Researcher: The target is the ribonuclease P protein component from a Patescibacteria bacterium: MLPQENRLRQDRDFKRVHRQGRFAGFGFLSLKKVPNQLPDSRLAFLVGLKVSKKAVLRNQVKRRLREATRKHLRELKSGFDVVVFVRPEIAEKSYQDIEECLMRLFAKAQLIKSNNGEKSENY

The starting nanobody, numbered sequentially, is: QVQLQESGGGLVQAGGSLRLSCAASERIDESLVVGWFRQGPGKEREFAAAIIRIGGITYYADSVKGRFTISRDNDKNTVYLQMNSLKPDDTAVYYCAAQDYPGYPPVGDPSEYDYWGQGTQVTVSS

Structure prediction before any mutation:
């Protein structure tokens, strides 16, 4: 569960990420990001039908992504709007796999605060 | 599998209007792109319009821009195609289709869409 200030919700903000966002990919995750000029970064997680036809399973994947992000939120840079995309193989991954992949993706996307070199050297 | 069903087709005189509806068998997730394609007599299936559900972002083929409007109704789990100023060349079977939003503008290529409706006939008489 992300705090309210870290949730991306508005149509116009999604439009801006869509048009101007910069892409990064790692493993079974990818994202687009764009600066937002706010004190907080805001995130949305898109889990498609190719992951599962069952809404319960798609919502479980979303909850795992949100929890992994919340757990590491203080390590993330502020001031970005981010949309995260998933590949179908995420349905077969453990929470630990998802957390690790997500943190590697954030590092590759330059969303990790600069003094956390331990995460950038992992694996 | 998501099942899509079109409705609202029919016969209309040139210059007239129709509104097509695309209803999904389960709630259309915000992660979907919904598109309308059409296939006229003796022609290849061609892109008409698409909407990225998240953000409500729309795209149109040049041939329909300014005349057709794609929209969504989150409460009814439905996407609409409002077709105004219809021409005989708009005569076609219209298909609703869906794909997972890939993070970039939707391609007008039918092969990128995984889920298809059965189509609804639109006939525009002169």

Modeller: All structures and binding changes here are computed rather than measured, and each outcome reflects how a structure prediction model rates that variant's interface.

Researcher: What does Ile54Leu do in the binder's CDR2?

Modeller: The calculation strongly disfavors it. Leucine reaches the same target residues as isoleucine, Phe14 on a helix and Leu46 on a strand, while the binder's Pro105 loses contact with target His18. The two side chains are equal in size, so this hydrophobic patch may be sensitive to where they branch.

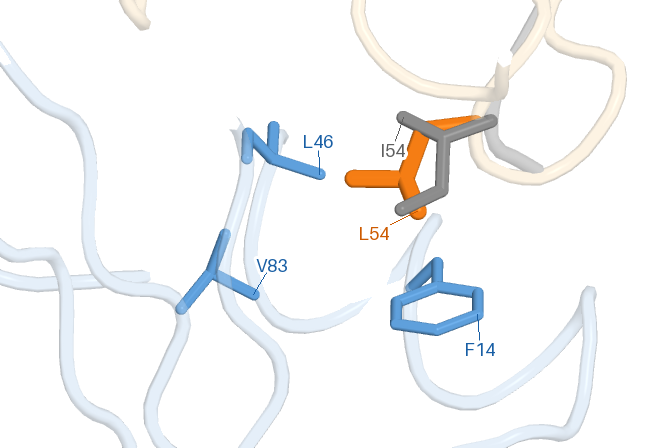
Ile54Leu beside target Phe14, Leu46 and Val83, with the old side chain gray, the new one orange and target residues blue. Each close-up shows one of several predicted models, with close polar atoms joined by dashes; the description keeps to bonds found in a majority of the models.

Researcher: And Tyr101Trp with Pro105Phe, in CDR3?

Modeller: The predicted effect is large and negative. Tyr101 normally hydrogen-bonds to target His18 and rests against it, Leu46 and Phe85, while Pro105 also touches His18. The model cannot place this variant reliably. Two larger rings may crowd the site, but their effects cannot be separated.

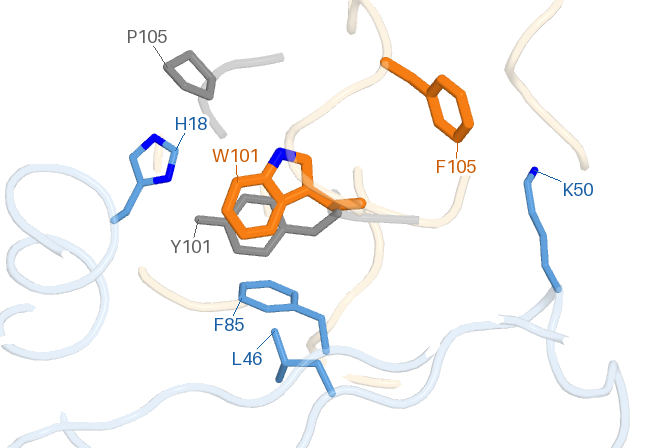
Tyr101Trp and Pro105Phe with target His18, Leu46, Lys50 and Phe85.

Researcher: What about Glu30Thr in CDR1 with Tyr115Val in CDR3?

Modeller: That pair is heavily disfavored. Neither residue at position 30 keeps a steady contact with the target. Tyr115 lies against target Leu49, which the shorter valine only grazes. Lost hydrophobic cover is a plausible cause, though Glu30Thr could contribute.

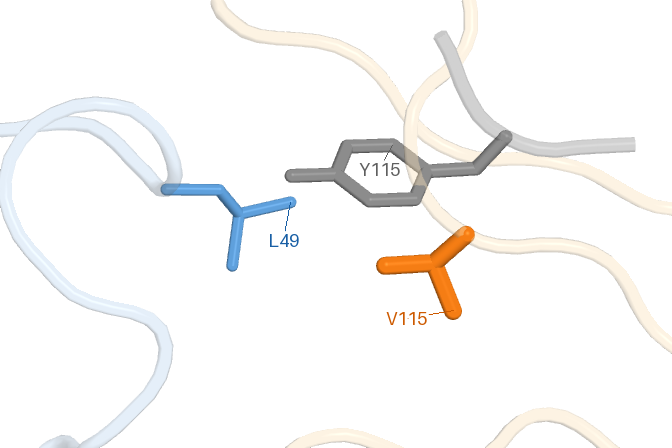
Tyr115Val beside target Leu49.

Researcher: How does Tyr104Leu fare in CDR3?

Modeller: Its predicted effect is strongly negative. The tyrosine only brushes target His18, yet with leucine the binding arrangement becomes uncertain. So slight a contact does not explain the result.

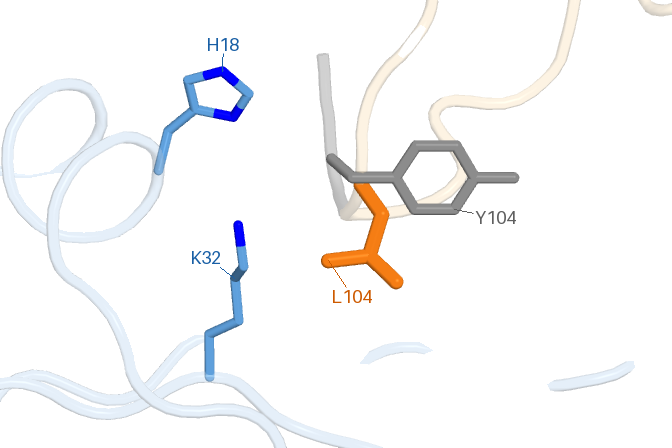
Tyr104Leu with target His18 and Lys32.

Researcher: What happens with Asp100Asn, in the same loop?

Modeller: The calculation disfavors it by a wide margin. Asp100 sits against target Gly48 and Leu49 and hydrogen-bonds to the backbone of Leu49 and Lys50. With asparagine, no dependable complex emerges. A carboxylate suits backbone NH groups near the start of a helix, and a neutral amide probably serves less well.

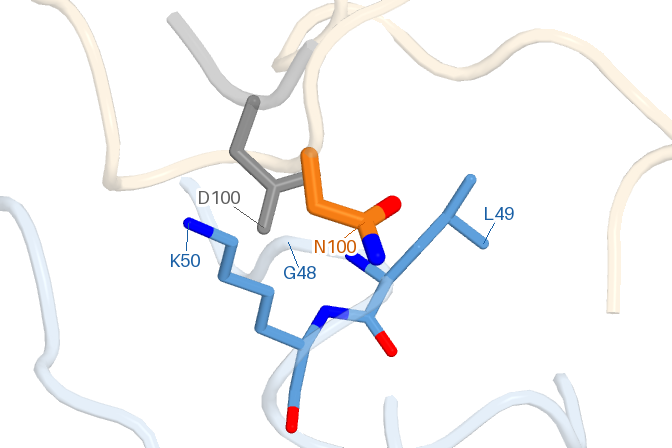
Asp100Asn, laid onto the earlier design's pose, with target Gly48, Leu49 and Lys50.

Researcher: And Ser31Lys in CDR1?

Modeller: It is sharply disfavored. Ser31 nestles against target Leu46 and hydrogen-bonds to the backbone of Val47, whereas the lysine variant has no reliable placement. A long, positive side chain probably fits poorly so close to the backbone of a basic target.

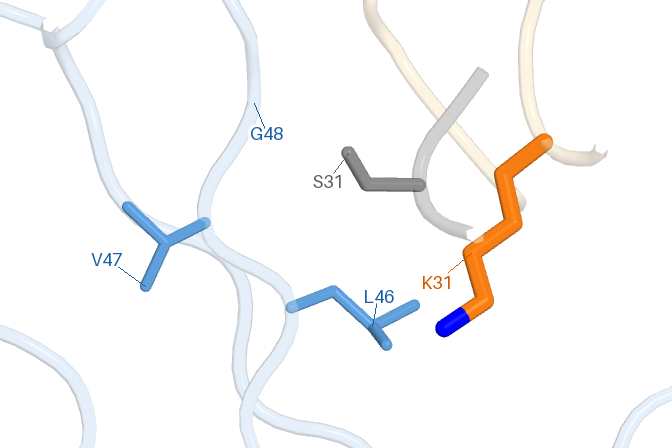
Ser31Lys with target Leu46, Val47 and Gly48.

Researcher: What comes of Tyr101Val with Pro105Ser?

Modeller: Together they have a large negative predicted effect, and the docking is uncertain. Valine lacks the ring and hydroxyl that engage target His18, Leu46 and Phe85, and serine gives up proline's rigidity. Either could matter.

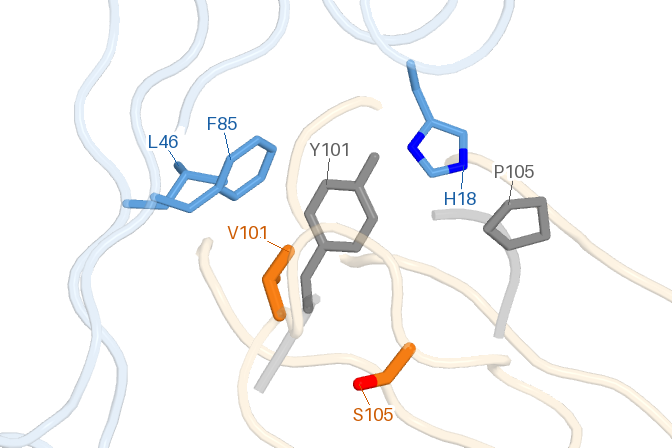
Tyr101Val and Pro105Ser with target His18, Leu46 and Phe85.

Researcher: And Tyr101Met by itself?

Modeller: Strongly disfavored, with no trustworthy bound arrangement. This isolates position 101. Methionine is hydrophobic but flexible and has no hydroxyl, which suggests that the site around target His18 needs tyrosine's flat shape, its hydrogen bond, or both.

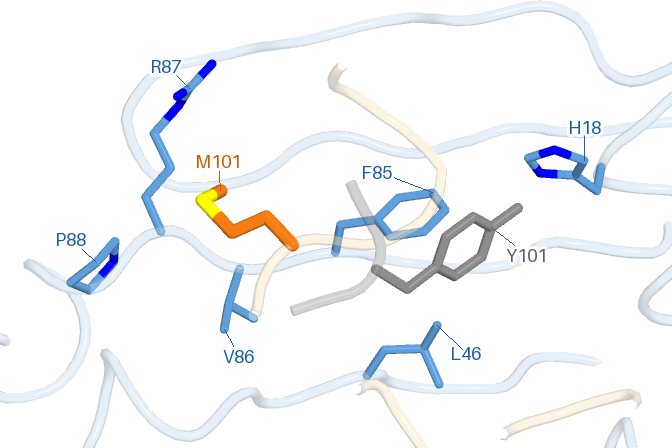
Tyr101Met with nearby target residues, including His18, Leu46 and Phe85.

Researcher: What about Ile52Leu in CDR2 with Tyr101Ser?

Modeller: The prediction is heavily negative, and the model cannot settle on a complex. Ile52 only skims target His18. Serine keeps a hydroxyl at 101, but is probably too short to replace tyrosine's contacts. The share due to Ile52Leu is unknown.

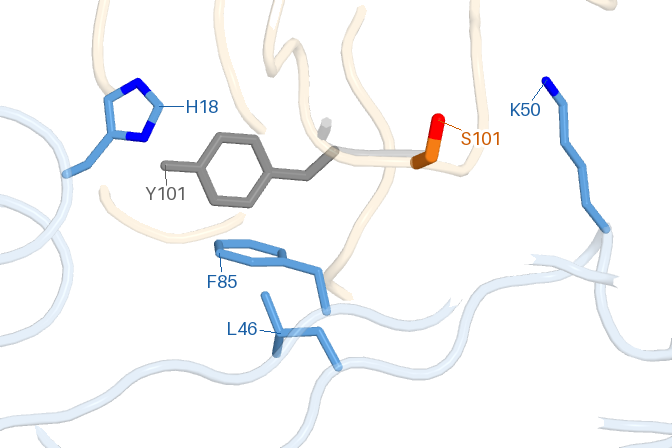
Tyr101Ser with target His18, Leu46, Lys50 and Phe85.

Researcher: How does Ile54Phe do?

Modeller: The calculation strongly disfavors it. The ring keeps target Phe14 and Leu46 and adds Val83. Elsewhere, the binder's Asp100 gains contact against target Lys50, and its Pro105 leaves target His18. As with leucine, shape seems to matter more here than hydrophobicity alone.

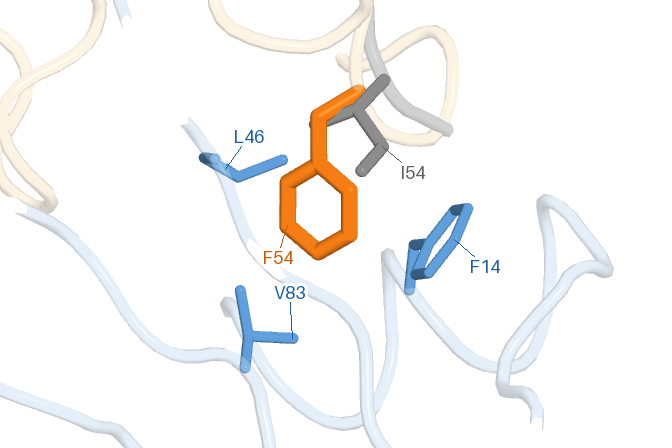
Ile54Phe with target Phe14, Leu46 and Val83.

Researcher: What does Gly108Pro do in CDR3?

Modeller: It is favored by the calculation and becomes the running best. Neither glycine nor proline has a steady target contact here, so contacts do not explain the gain. Proline restricts the backbone and may help hold the loop in its binding shape.

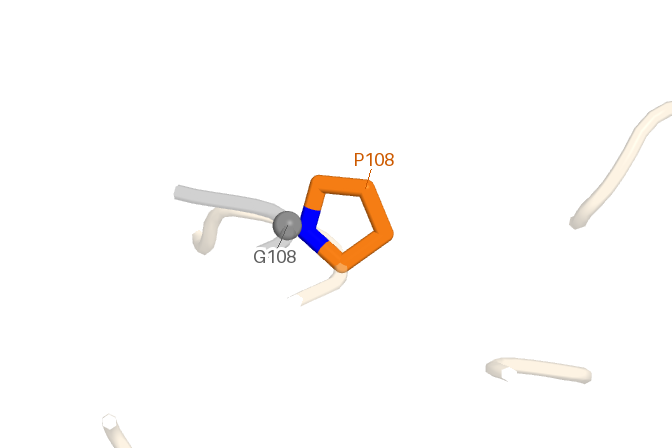
Gly108Pro, with no target residue close enough to be drawn.

Researcher: And Ile54Phe on top of Gly108Pro?

Modeller: Against the running best, the predicted effect is large and negative. Phenylalanine still meets target Phe14 and Leu46, and the binder's Ile52 now rests against target His18. Pro105 keeps its contact this time, so a poor fit at 54 is the likelier shared cause.

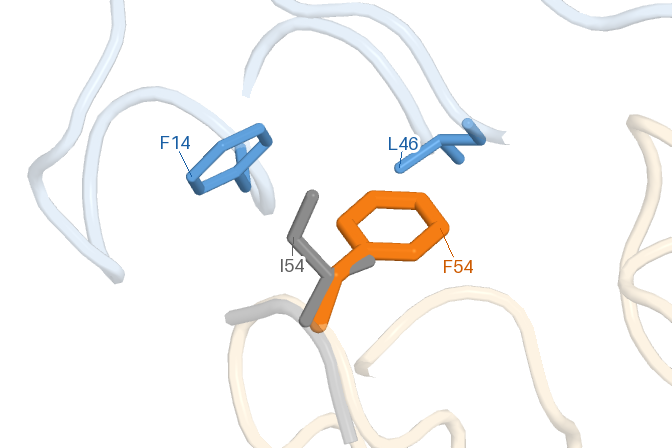
Ile54Phe with target Phe14 and Leu46.

Researcher: What about Ile57Gln in CDR2 with Asp100His?

Modeller: This variant is heavily disfavored. Ile57 lies along target Lys15 and His18, and Asp100 holds the backbone of target Leu49 and Lys50. After both changes, the binder's placement is unreliable. Losing the carboxylate again is suspect, but the more polar glutamine may also cost something.

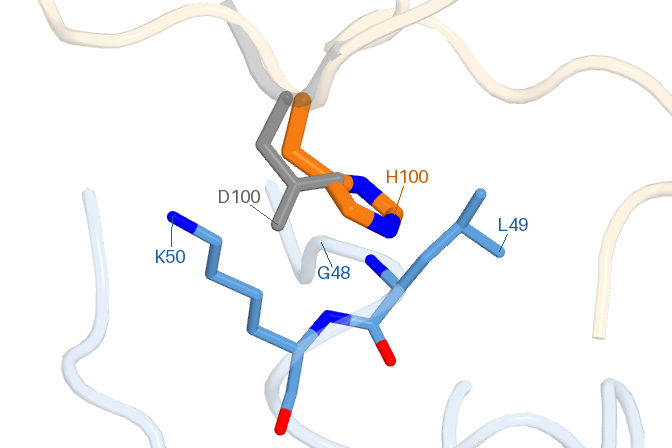
Asp100His, laid onto the earlier design's pose, with target Gly48, Leu49 and Lys50.

Researcher: How does Leu32Tyr fare in CDR1?

Modeller: The predicted effect is strongly negative. Tyrosine keeps leucine's contact with target Leu49, adds Gly48 and hydrogen-bonds to Arg58. These contacts do not account for the drop, although the ring may be awkward to accommodate. Extra contacts need not improve a prediction.

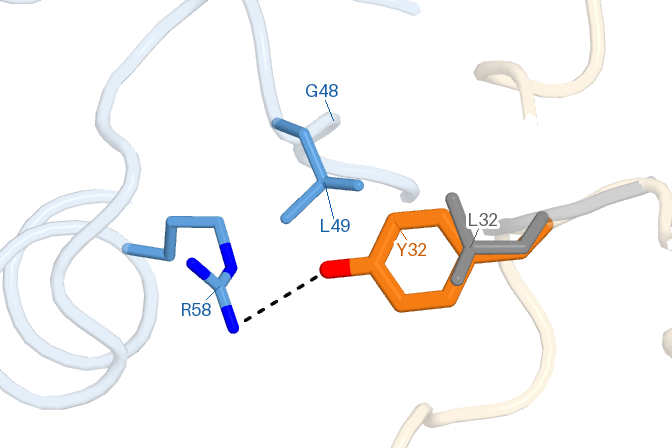
Leu32Tyr with target Gly48, Leu49 and Arg58.

Researcher: And Val33Ile in CDR1 with Tyr104Leu?

Modeller: The calculation favors this pair, which joins Gly108Pro in the running best. Position 33 has no steady target contact before or after. Leu104 trades tyrosine's glancing touch on target His18 for hydrophobic packing against Phe23, on a strand. Tyr104Leu alone was strongly disfavored in the starting design, so its effect seems to depend on Ile33, Pro108 or both. Neither new change can take sole credit.

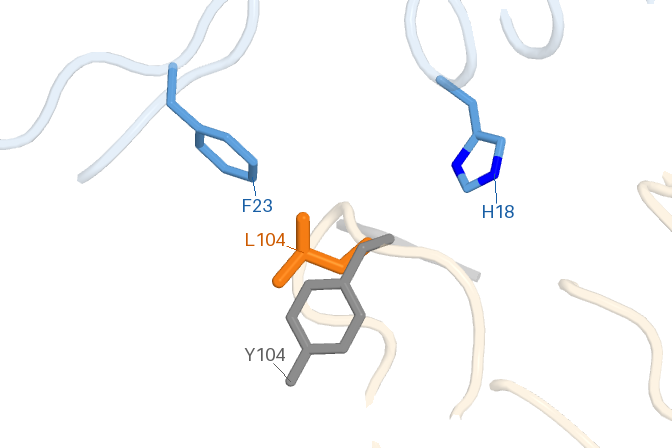
Tyr104Leu with target His18 and Phe23.

Researcher: Which design comes out best overall?

Modeller: The one carrying Val33Ile, Tyr104Leu and Gly108Pro, which the calculation favors greatly over the start, with a confidently modelled interface: QVQLQESGGGLVQAGGSLRLSCAASERIDESLIVGWFRQGPGKEREFAAAIIRIGGITYYADSVKGRFTISRDNDKNTVYLQMNSLKPDDTAVYYCAAQDYPGLPPVPDPSEYDYWGQGTQVTVSS

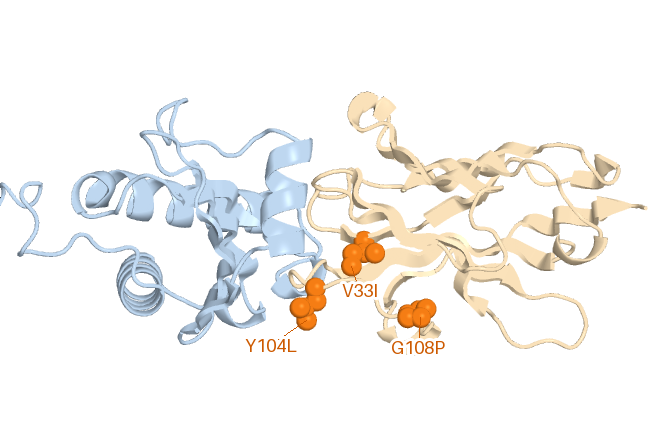
The final complex, with the target pale blue, the binder pale orange and side chains that differ from the start as orange spheres.

Researcher: What does this target want from a binder?

Modeller: The predictions favor keeping Tyr101 against target His18, Leu46 and Phe85, and the branched Ile54 against target Phe14 and Leu46. The binder's Ile52, Ile57, Tyr59 and Pro105 also gather around that histidine. They favor small, polar Ser31 and acidic Asp100 for hydrogen bonds to the target backbone at Val47, Leu49 and Lys50, with the binder's Val2, Leu32 and Tyr115 covering target Leu49.

In the final model, the binder's Asp29, Arg72 and Asp114 form salt bridges with target Lys62, Asp11 and Lys50 respectively, though no variant tests them. Asp29 starts out paired with target Arg58.

The predictions argue against replacing Tyr101, neutralizing Asp100, putting leucine or phenylalanine at 54, or introducing Lys31 or Tyr32. What they favor is preserving that core, with proline at 108 and, in the company of Pro108 and Ile33, a leucine at 104 that reaches target Phe23.